How does a small protein grip a surface where aromatic rings sit among arginines, small polar side chains and open backbone groups? That was the problem posed by this site on an L,D-TPase catalytic domain-containing protein from Cyanobacteriota. Every effect below came from comparing modelled complexes, so structures and outcomes alike were computed, not measured.

The target sequence: MEQRYPWQKQRLVFVTATVVSLLCGYLRPLVANPTPLITDPIVAPLRLEISLSRRQMVLYQGQTRLRTYPVAVGRPGWETPLGQFQIQEMIRDPAWKNPFNGSVIPGGHPRNPLGRRWIGFWSDGKNWIGLHGTPNPDSIGQAISHGCVRMHNRDIEELFEKVRPGMPVIVVR

The starting 66-residue minibinder: MLKMAKKFTDEQLEELFDKFLKEKYGMTYEDVFEKYSPLGGVMPEGTKRMKKEFEEFLEKEYKKQQ

Co-folded model of the target and the binder:
């Protein structure tokens, strides 16, 4: 059994501009001209790959490395989950509820531990793990968190404009 | 569960939390975040105890201000 999955090379189906199909010859939409459906060319798919051992994340497009980011990852005993996930939610300037005292810290505030952006990719229905910024970048490059992946604010702000929900997030050792 | 928290603004709660951490644990806010799982993880059992202790701290602080 072949164990390779499309995301090891490219995850999404390659799409060329579709000019004509056989269905266009039998049943046509009410459009008067049987012009073939033209789809935007599908560029090679984007994905994120996080290496826990390297404390690094790479944004790939197909086989091309677009950017490499230093990250903090989960500490021993609280490892960031390995596997294949996808971006599930993205929040700009996330508010944070302090679980110790119930106060709500606004997005962008220096005490907000999420920094400038949140990109969630794992949930068990109760808890979330994701990428987030930080007001305190000294931890970046270390295995120090309780599972979340920390980025410099400037890095996650840049990344946020390049990614979308549904995009693969691959976590490896 | 923090009944006393309603008697303070969010800003006051953060200031009092800093005071509590320093006095009770000798810790900063950043130390607590690094030691305990915040928003995205499983809360350690020590977090539950700390919340109860902070409620008691707030009660004492409220009485001082009355």
């Amino acid at each position: 059994m072949e164990q390779r999955y499309p995301w090891q090379k490219q995850r999404l189906v390659f799409v060329t501009a579709t000019v004509v199909s056989l269905l266009c010859g039998y049943l046509r939409p009410l459009v008067a001209n049987p012009t073939p459906l033209i789809t935007d060319p599908i560029v090679a798919p984007l994905r994120l790959e996080i290496s826990l051992s390297r404390r690094q994340m790479v944004l790939y497009q197909g086989q091309t490395r677009l950017r490499t980011y230093p990250v903090a990852v989960g500490r021993p005993g609280w490892e960031t989950p390995l596997g294949q996930f996808q971006i599930q939610e993205m929040i700009r300037d996330p508010a944070w509820k302090n679980p110790f005292n119930g106060s709500v810290i606004p997005g962008g505030h220096p005490r907000n531990p999420l920094g400038r952006r949140w990109i969630g990719f794992w949930s068990d229905g109760k808890n979330w793990i994701g990428l987030h910024g930080t007001p305190n970048p000294d931890s970046i490059g270390q295995a120090i968190s309780h599972g979340c992946v920390r980025m410099h604010n400037r890095d996650i702000e840049e990344l946020f404009e390049k990614v979308r929900p549904g995009m693969p997030v691959i976590v490896v050792r | 569960m923090l009944k006393m928290a309603k008697k303070f603004t969010d800003e006051q709660l953060e200031e009092l939390f800093d005071k509590f951490l320093k006095e009770k644990y000798g810790m900063t806010y950043e130390d607590v975040f690094e030691k305990y799982s915040p928003l995205g993880g499983v809360m350690p059992e020590g977090t539950k105890r700390m919340k109860k202790e902070f409620e008691e701290f707030l009660e004492k602080e409220y009485k001082k201000q009355q």

Each trial was made on the baseline, meaning the best design up to that point.

Trial 1 changed D to N at position 10, in the binder's second helix, after which the binder was predicted to hold the target more loosely than the baseline did. D10 had rested against target S103, and the variant could not be placed reliably. Since the two side chains are almost the same shape, the lost charge may have mattered.

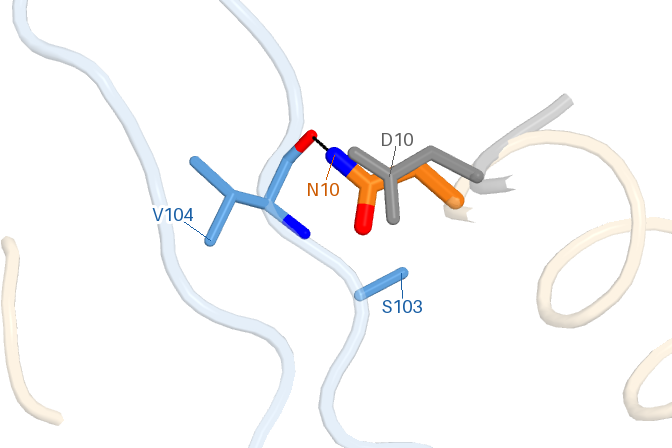
D to N at position 10 beside target S103 and V104, with the old side chain gray, the new one orange and target residues blue. Each close-up shows one of several predicted models, with close polar atoms joined by dashes; the text goes by what most predictions agree on, which may be fewer bonds.

Trial 2 combined D to E at position 10, F to R at position 17 and E to G at position 34, and the expected result was weaker binding. Binder F17 had touched target F100, while E34 had formed a salt bridge with target R150 and a backbone hydrogen bond to R75. No dependable bound arrangement emerged. Losing either the ring or the acid could have hurt, but no mutation could be singled out.

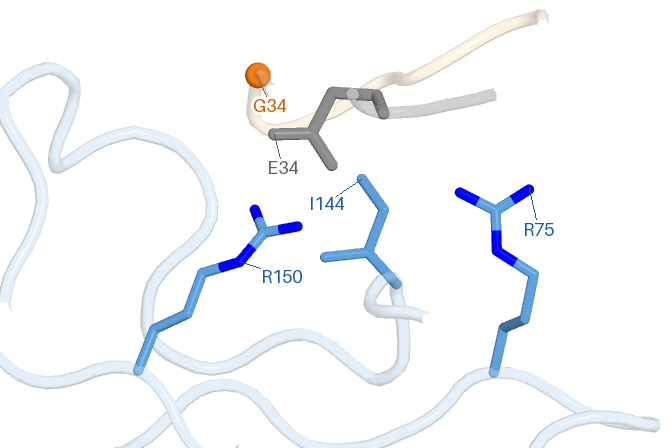
E to G at position 34, with target R75, I144 and R150.

Trial 3, K to Q at position 35 in the third helix, appeared to impair predicted binding. K35 had hydrogen-bonded to target H146 through its backbone, which glutamine also has, so that contact did not explain why the variant's placement became uncertain.

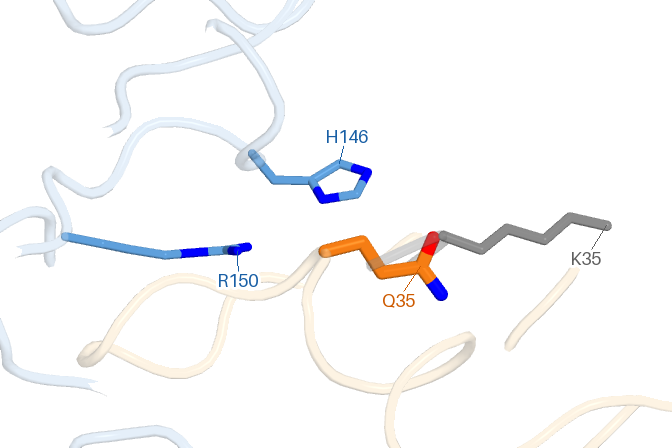
K to Q at position 35, with target H146 and R150.

After E to Y at position 55 in trial 4, the modelled binder held on more tightly than the baseline. The glutamate, in the fourth helix, had lacked a steady partner, whereas tyrosine hydrogen-bonded to the backbone of target N101. Binder P38 also came against target F100. Tyrosine's longer reach and ability to donate a hydrogen bond probably put an idle position to use. This became the baseline.

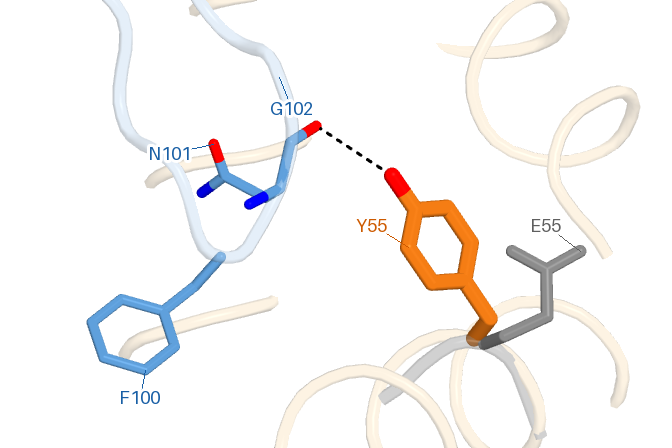
E to Y at position 55, with target F100, N101 and G102.

Trial 5 brought L to Y at position 39, M to R at position 43 and K to F at position 48, for a computed decline in binding. In the binder's loop, L39 had lain against target W96, L114 and H132; tyrosine kept L114 but traded the others for W118 and C148. M43 had touched target P99, while arginine only grazed W78, and position 48 had no steady contact either way. Binder P38 also left target F100, and K51 lost its hydrogen bond to target P99, suggesting that the loop sat less comfortably.

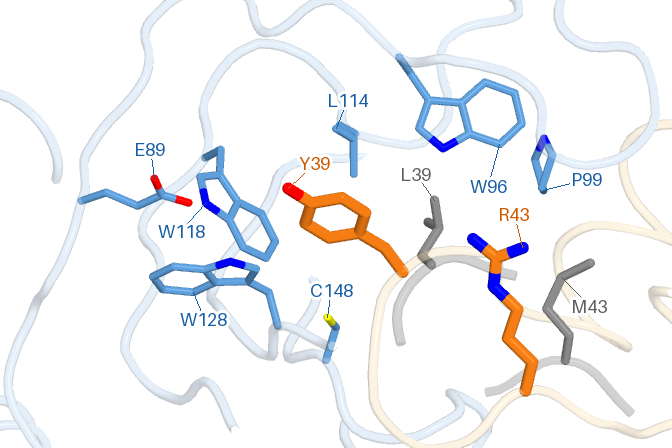
L to Y at position 39 and M to R at position 43, with target residues including W96, P99, L114, W118 and C148.

Trial 6, K to R at position 51, appeared to leave predicted binding about the same. Arginine still leaned on target F100, although the hydrogen bond to the P99 backbone disappeared, as did binder P38's contact with F100. Either long side chain seemed able to cover the ring, and the baseline kept lysine.

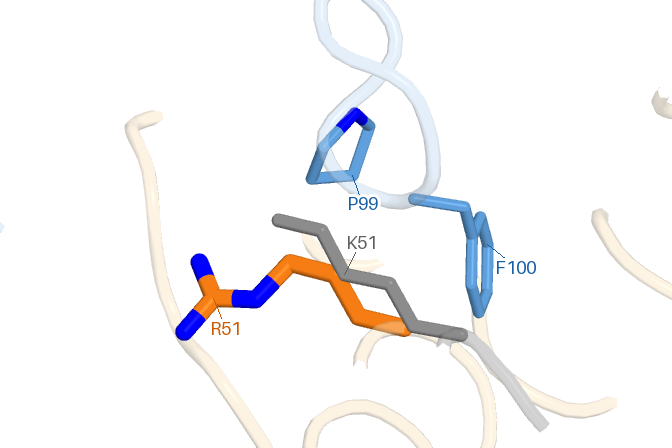
K to R at position 51, with target P99 and F100.

Trial 7 changed F to I at position 33, S to A at position 37 and V to R at position 42, after which the predicted grip was far tighter than the baseline's. F33 had made no steady contact in that baseline, but isoleucine settled against target W96 and P113. Alanine gave up serine's packing against target S145 and H146, while bonding to H146 through its own backbone. Arginine kept valine's contact with target W78 and added a hydrogen bond to the G77 backbone.

New hydrogen bonds involving backbone also joined binder D10, K35 and G41 to target V104, H146 and W128, respectively, while binder P38 and M43 lost packing around target P99. The binder seemed to have seated itself better, though the credit could not be divided. All three mutations were carried forward.

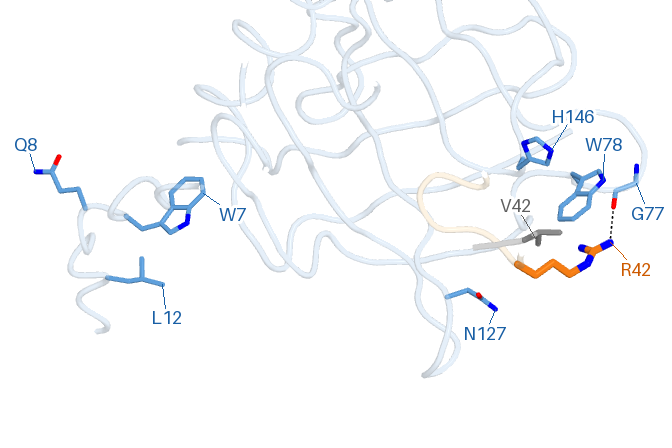
V to R at position 42, with target residues including G77, W78, N127 and H146.

In trial 8 the binder took on E to D at position 14, and the result was a large predicted loss of binding. E14 had hydrogen-bonded to target N98, N101 and S103, lain against S103, I105 and R111, and formed a salt bridge with R111. Aspartate retained only the bonds to N101 and S103, and binder D10 and G41 lost their new hydrogen bonds too. The charge was unchanged, so being one methylene short was the likely problem.

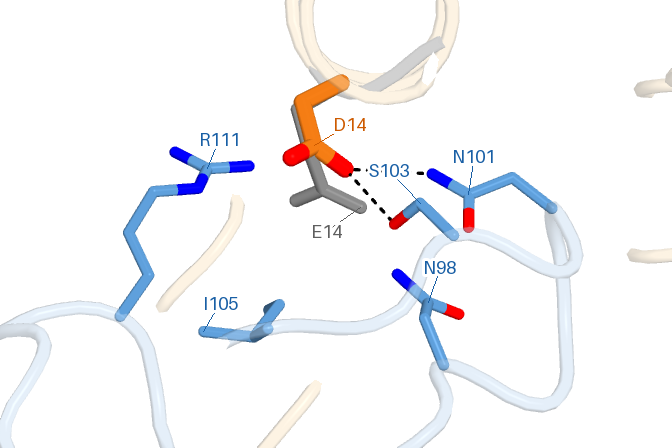
E to D at position 14, with target N98, N101, S103, I105 and R111.

Trial 9, Y to D at position 29, appeared to impair modelled binding severely. The tyrosine had both lain along target R111 and hydrogen-bonded to its backbone, and the variant found no convincing position on the target. An acid near an arginine sounds attractive, but aspartate presumably offered neither the reach nor the flat surface.

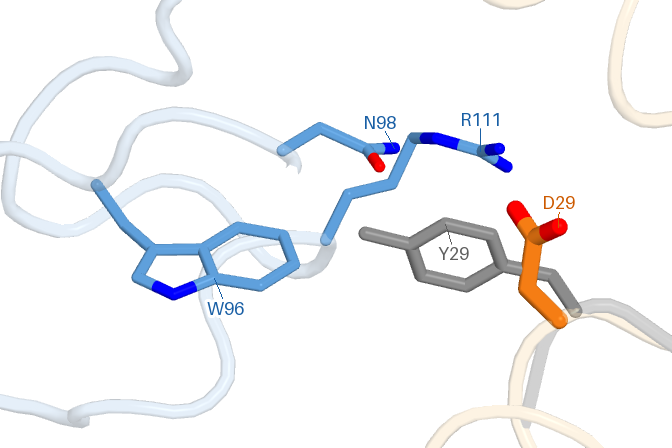
Y to D at position 29, with target W96, N98 and R111.

After E to V at position 34 in trial 10, the binder was expected to hold on more loosely than the baseline. The salt bridge to target R150 and backbone bond to R75 gave way to a contact with P135. Nearby, binder K35 switched its backbone bond from target H146 to R150, and Y36 left target F100. New contacts from binder E30 and I33 apparently did not make up for the missing charge pair.

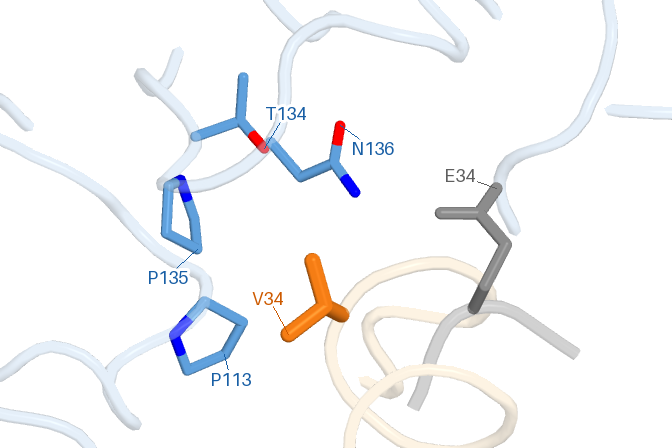
E to V at position 34, with target P113, T134, P135 and N136.

Trial 11 combined E to N at position 14, L to N at position 39 and P to M at position 44, and the computed result was a steep drop in binding. Like aspartate, N14 reached only target N101 and S103. N39 lost leucine's packing against target W96 and P113 and merely brushed other residues, while M44 kept proline's contact with target W78 and added H146. Binder G41 and R42 both lost hydrogen bonds. The short side chain at 14 was a plausible cause, but the loop mutations may have contributed.

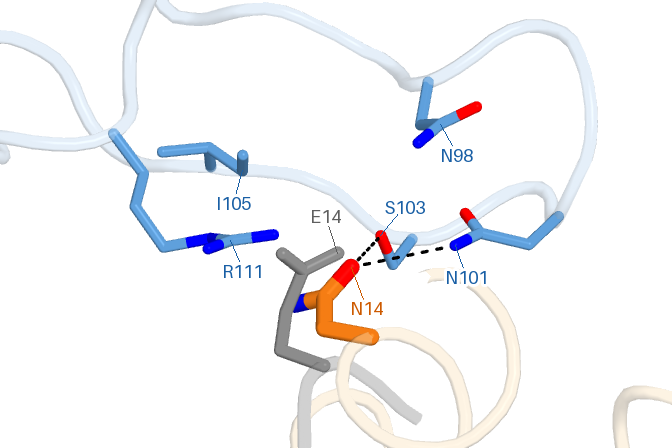
E to N at position 14, with target N98, N101, S103, I105 and R111.

Trial 12, with D to E at position 18, K to M at position 51 and Y to D at position 55, appeared to weaken predicted binding. Position 18 kept its salt bridge to target R111, but binder E14 lost its own, and Y29 lost its hydrogen bond, as E30 paired with that arginine. M51 only skimmed target F100, and D55 lost tyrosine's hold on target N101. Any of these losses could have counted.

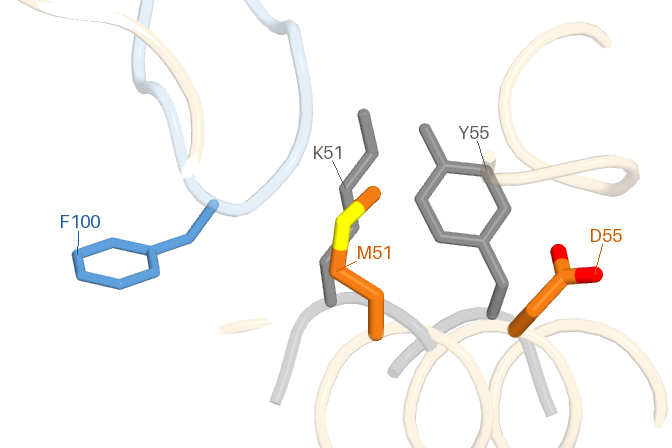
K to M at position 51 and Y to D at position 55, with target F100.

After D to K at position 10 in trial 13, the modelled hold was far looser than the baseline's. D10 had touched target S103 and hydrogen-bonded to the V104 backbone, and the lysine variant gave no trustworthy complex. Lysine cannot accept a hydrogen bond as aspartate does, and its charge may have been unwelcome on the side of the site bearing target R111.

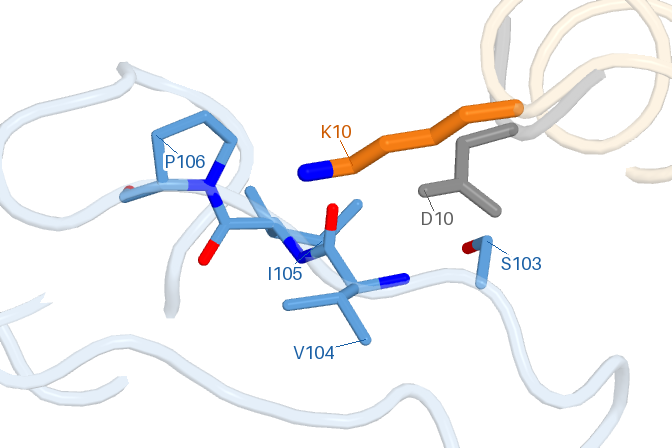
D to K at position 10, with target S103, V104, I105 and P106.

Trial 14 introduced E to K at position 14, F to W at position 17 and K to Q at position 35, for a large expected loss of binding. The variant could not be positioned with confidence. It put a positive charge where E14 had paired with target R111, enlarged the ring that had met target F100, and repeated a mutation already unfavorable alone, so all three were suspects.

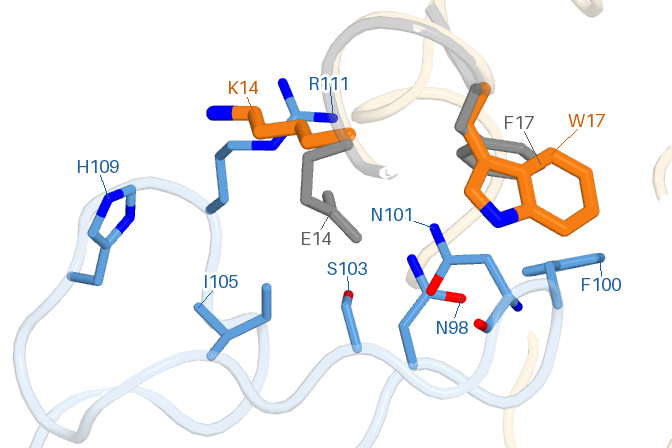
E to K at position 14 and F to W at position 17, with target residues including N98, F100, N101, S103 and R111.

Trial 15, M to I at position 50, appeared to improve predicted binding. Both side chains pressed against target F100, and the only added contact was elsewhere, between binder E34 and target I144. The stiffer, branched isoleucine may have fitted the ring better, though the contacts alone did not show why. The mutation joined the baseline.

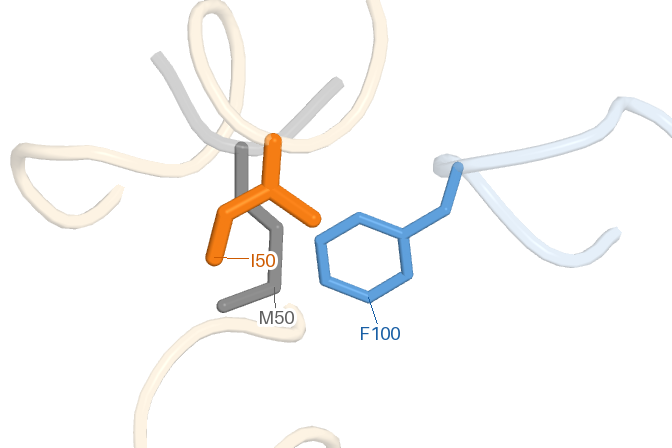
M to I at position 50, with target F100.

After R to N at position 42 in trial 16, the binder was predicted to hold on more loosely than the baseline. Arginine had lain against target W78 and bonded to the G77 backbone, whereas asparagine made only glancing contact with W78 and N127. It was probably too short to do both jobs, and arginine stayed.

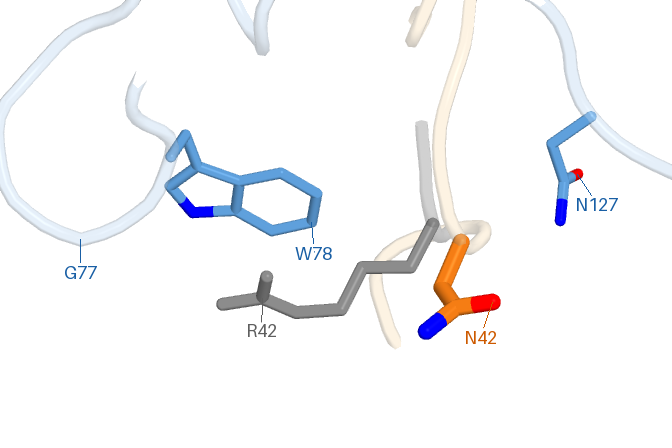
R to N at position 42, with target G77, W78 and N127.

The best design overall came from trial 15 and was predicted to bind far better than the start, with a confidently modelled interface. It carried F to I at position 33, S to A at position 37, V to R at position 42, M to I at position 50 and E to Y at position 55.

Its sequence: MLKMAKKFTDEQLEELFDKFLKEKYGMTYEDVIEKYAPLGGRMPEGTKRIKKEFYEFLEKEYKKQQ

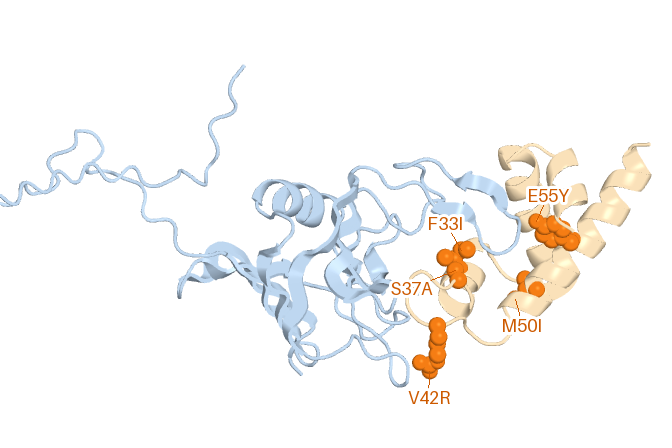
The final complex, with the target pale blue, the binder pale orange and side chains that differ from the start as orange spheres.

Taken together, the predictions favored a binder that surrounded target F100 with nonpolar surface, supplied by F17, V32, I33, Y36, T47, I50 and the long chain of K51, while aliphatic I33 and L39 covered target W96 and P113. Around that core they favored acids: aspartate at 10, a full-length glutamate at 14 joining D18 at target R111, and glutamate at 34 facing target R75 and R150. They also favored long hydrogen-bond donors that packed as they reached for backbone, namely binder Y29, R42 and Y55, bonding to target R111, G77 and N101.

The changes to avoid were shortening 14, 29 or 42, removing the negative charge at 10 or 34, and placing glutamine at 35. In these models, a suitable charge was not enough unless the side chain also had the length and shape to reach its partners.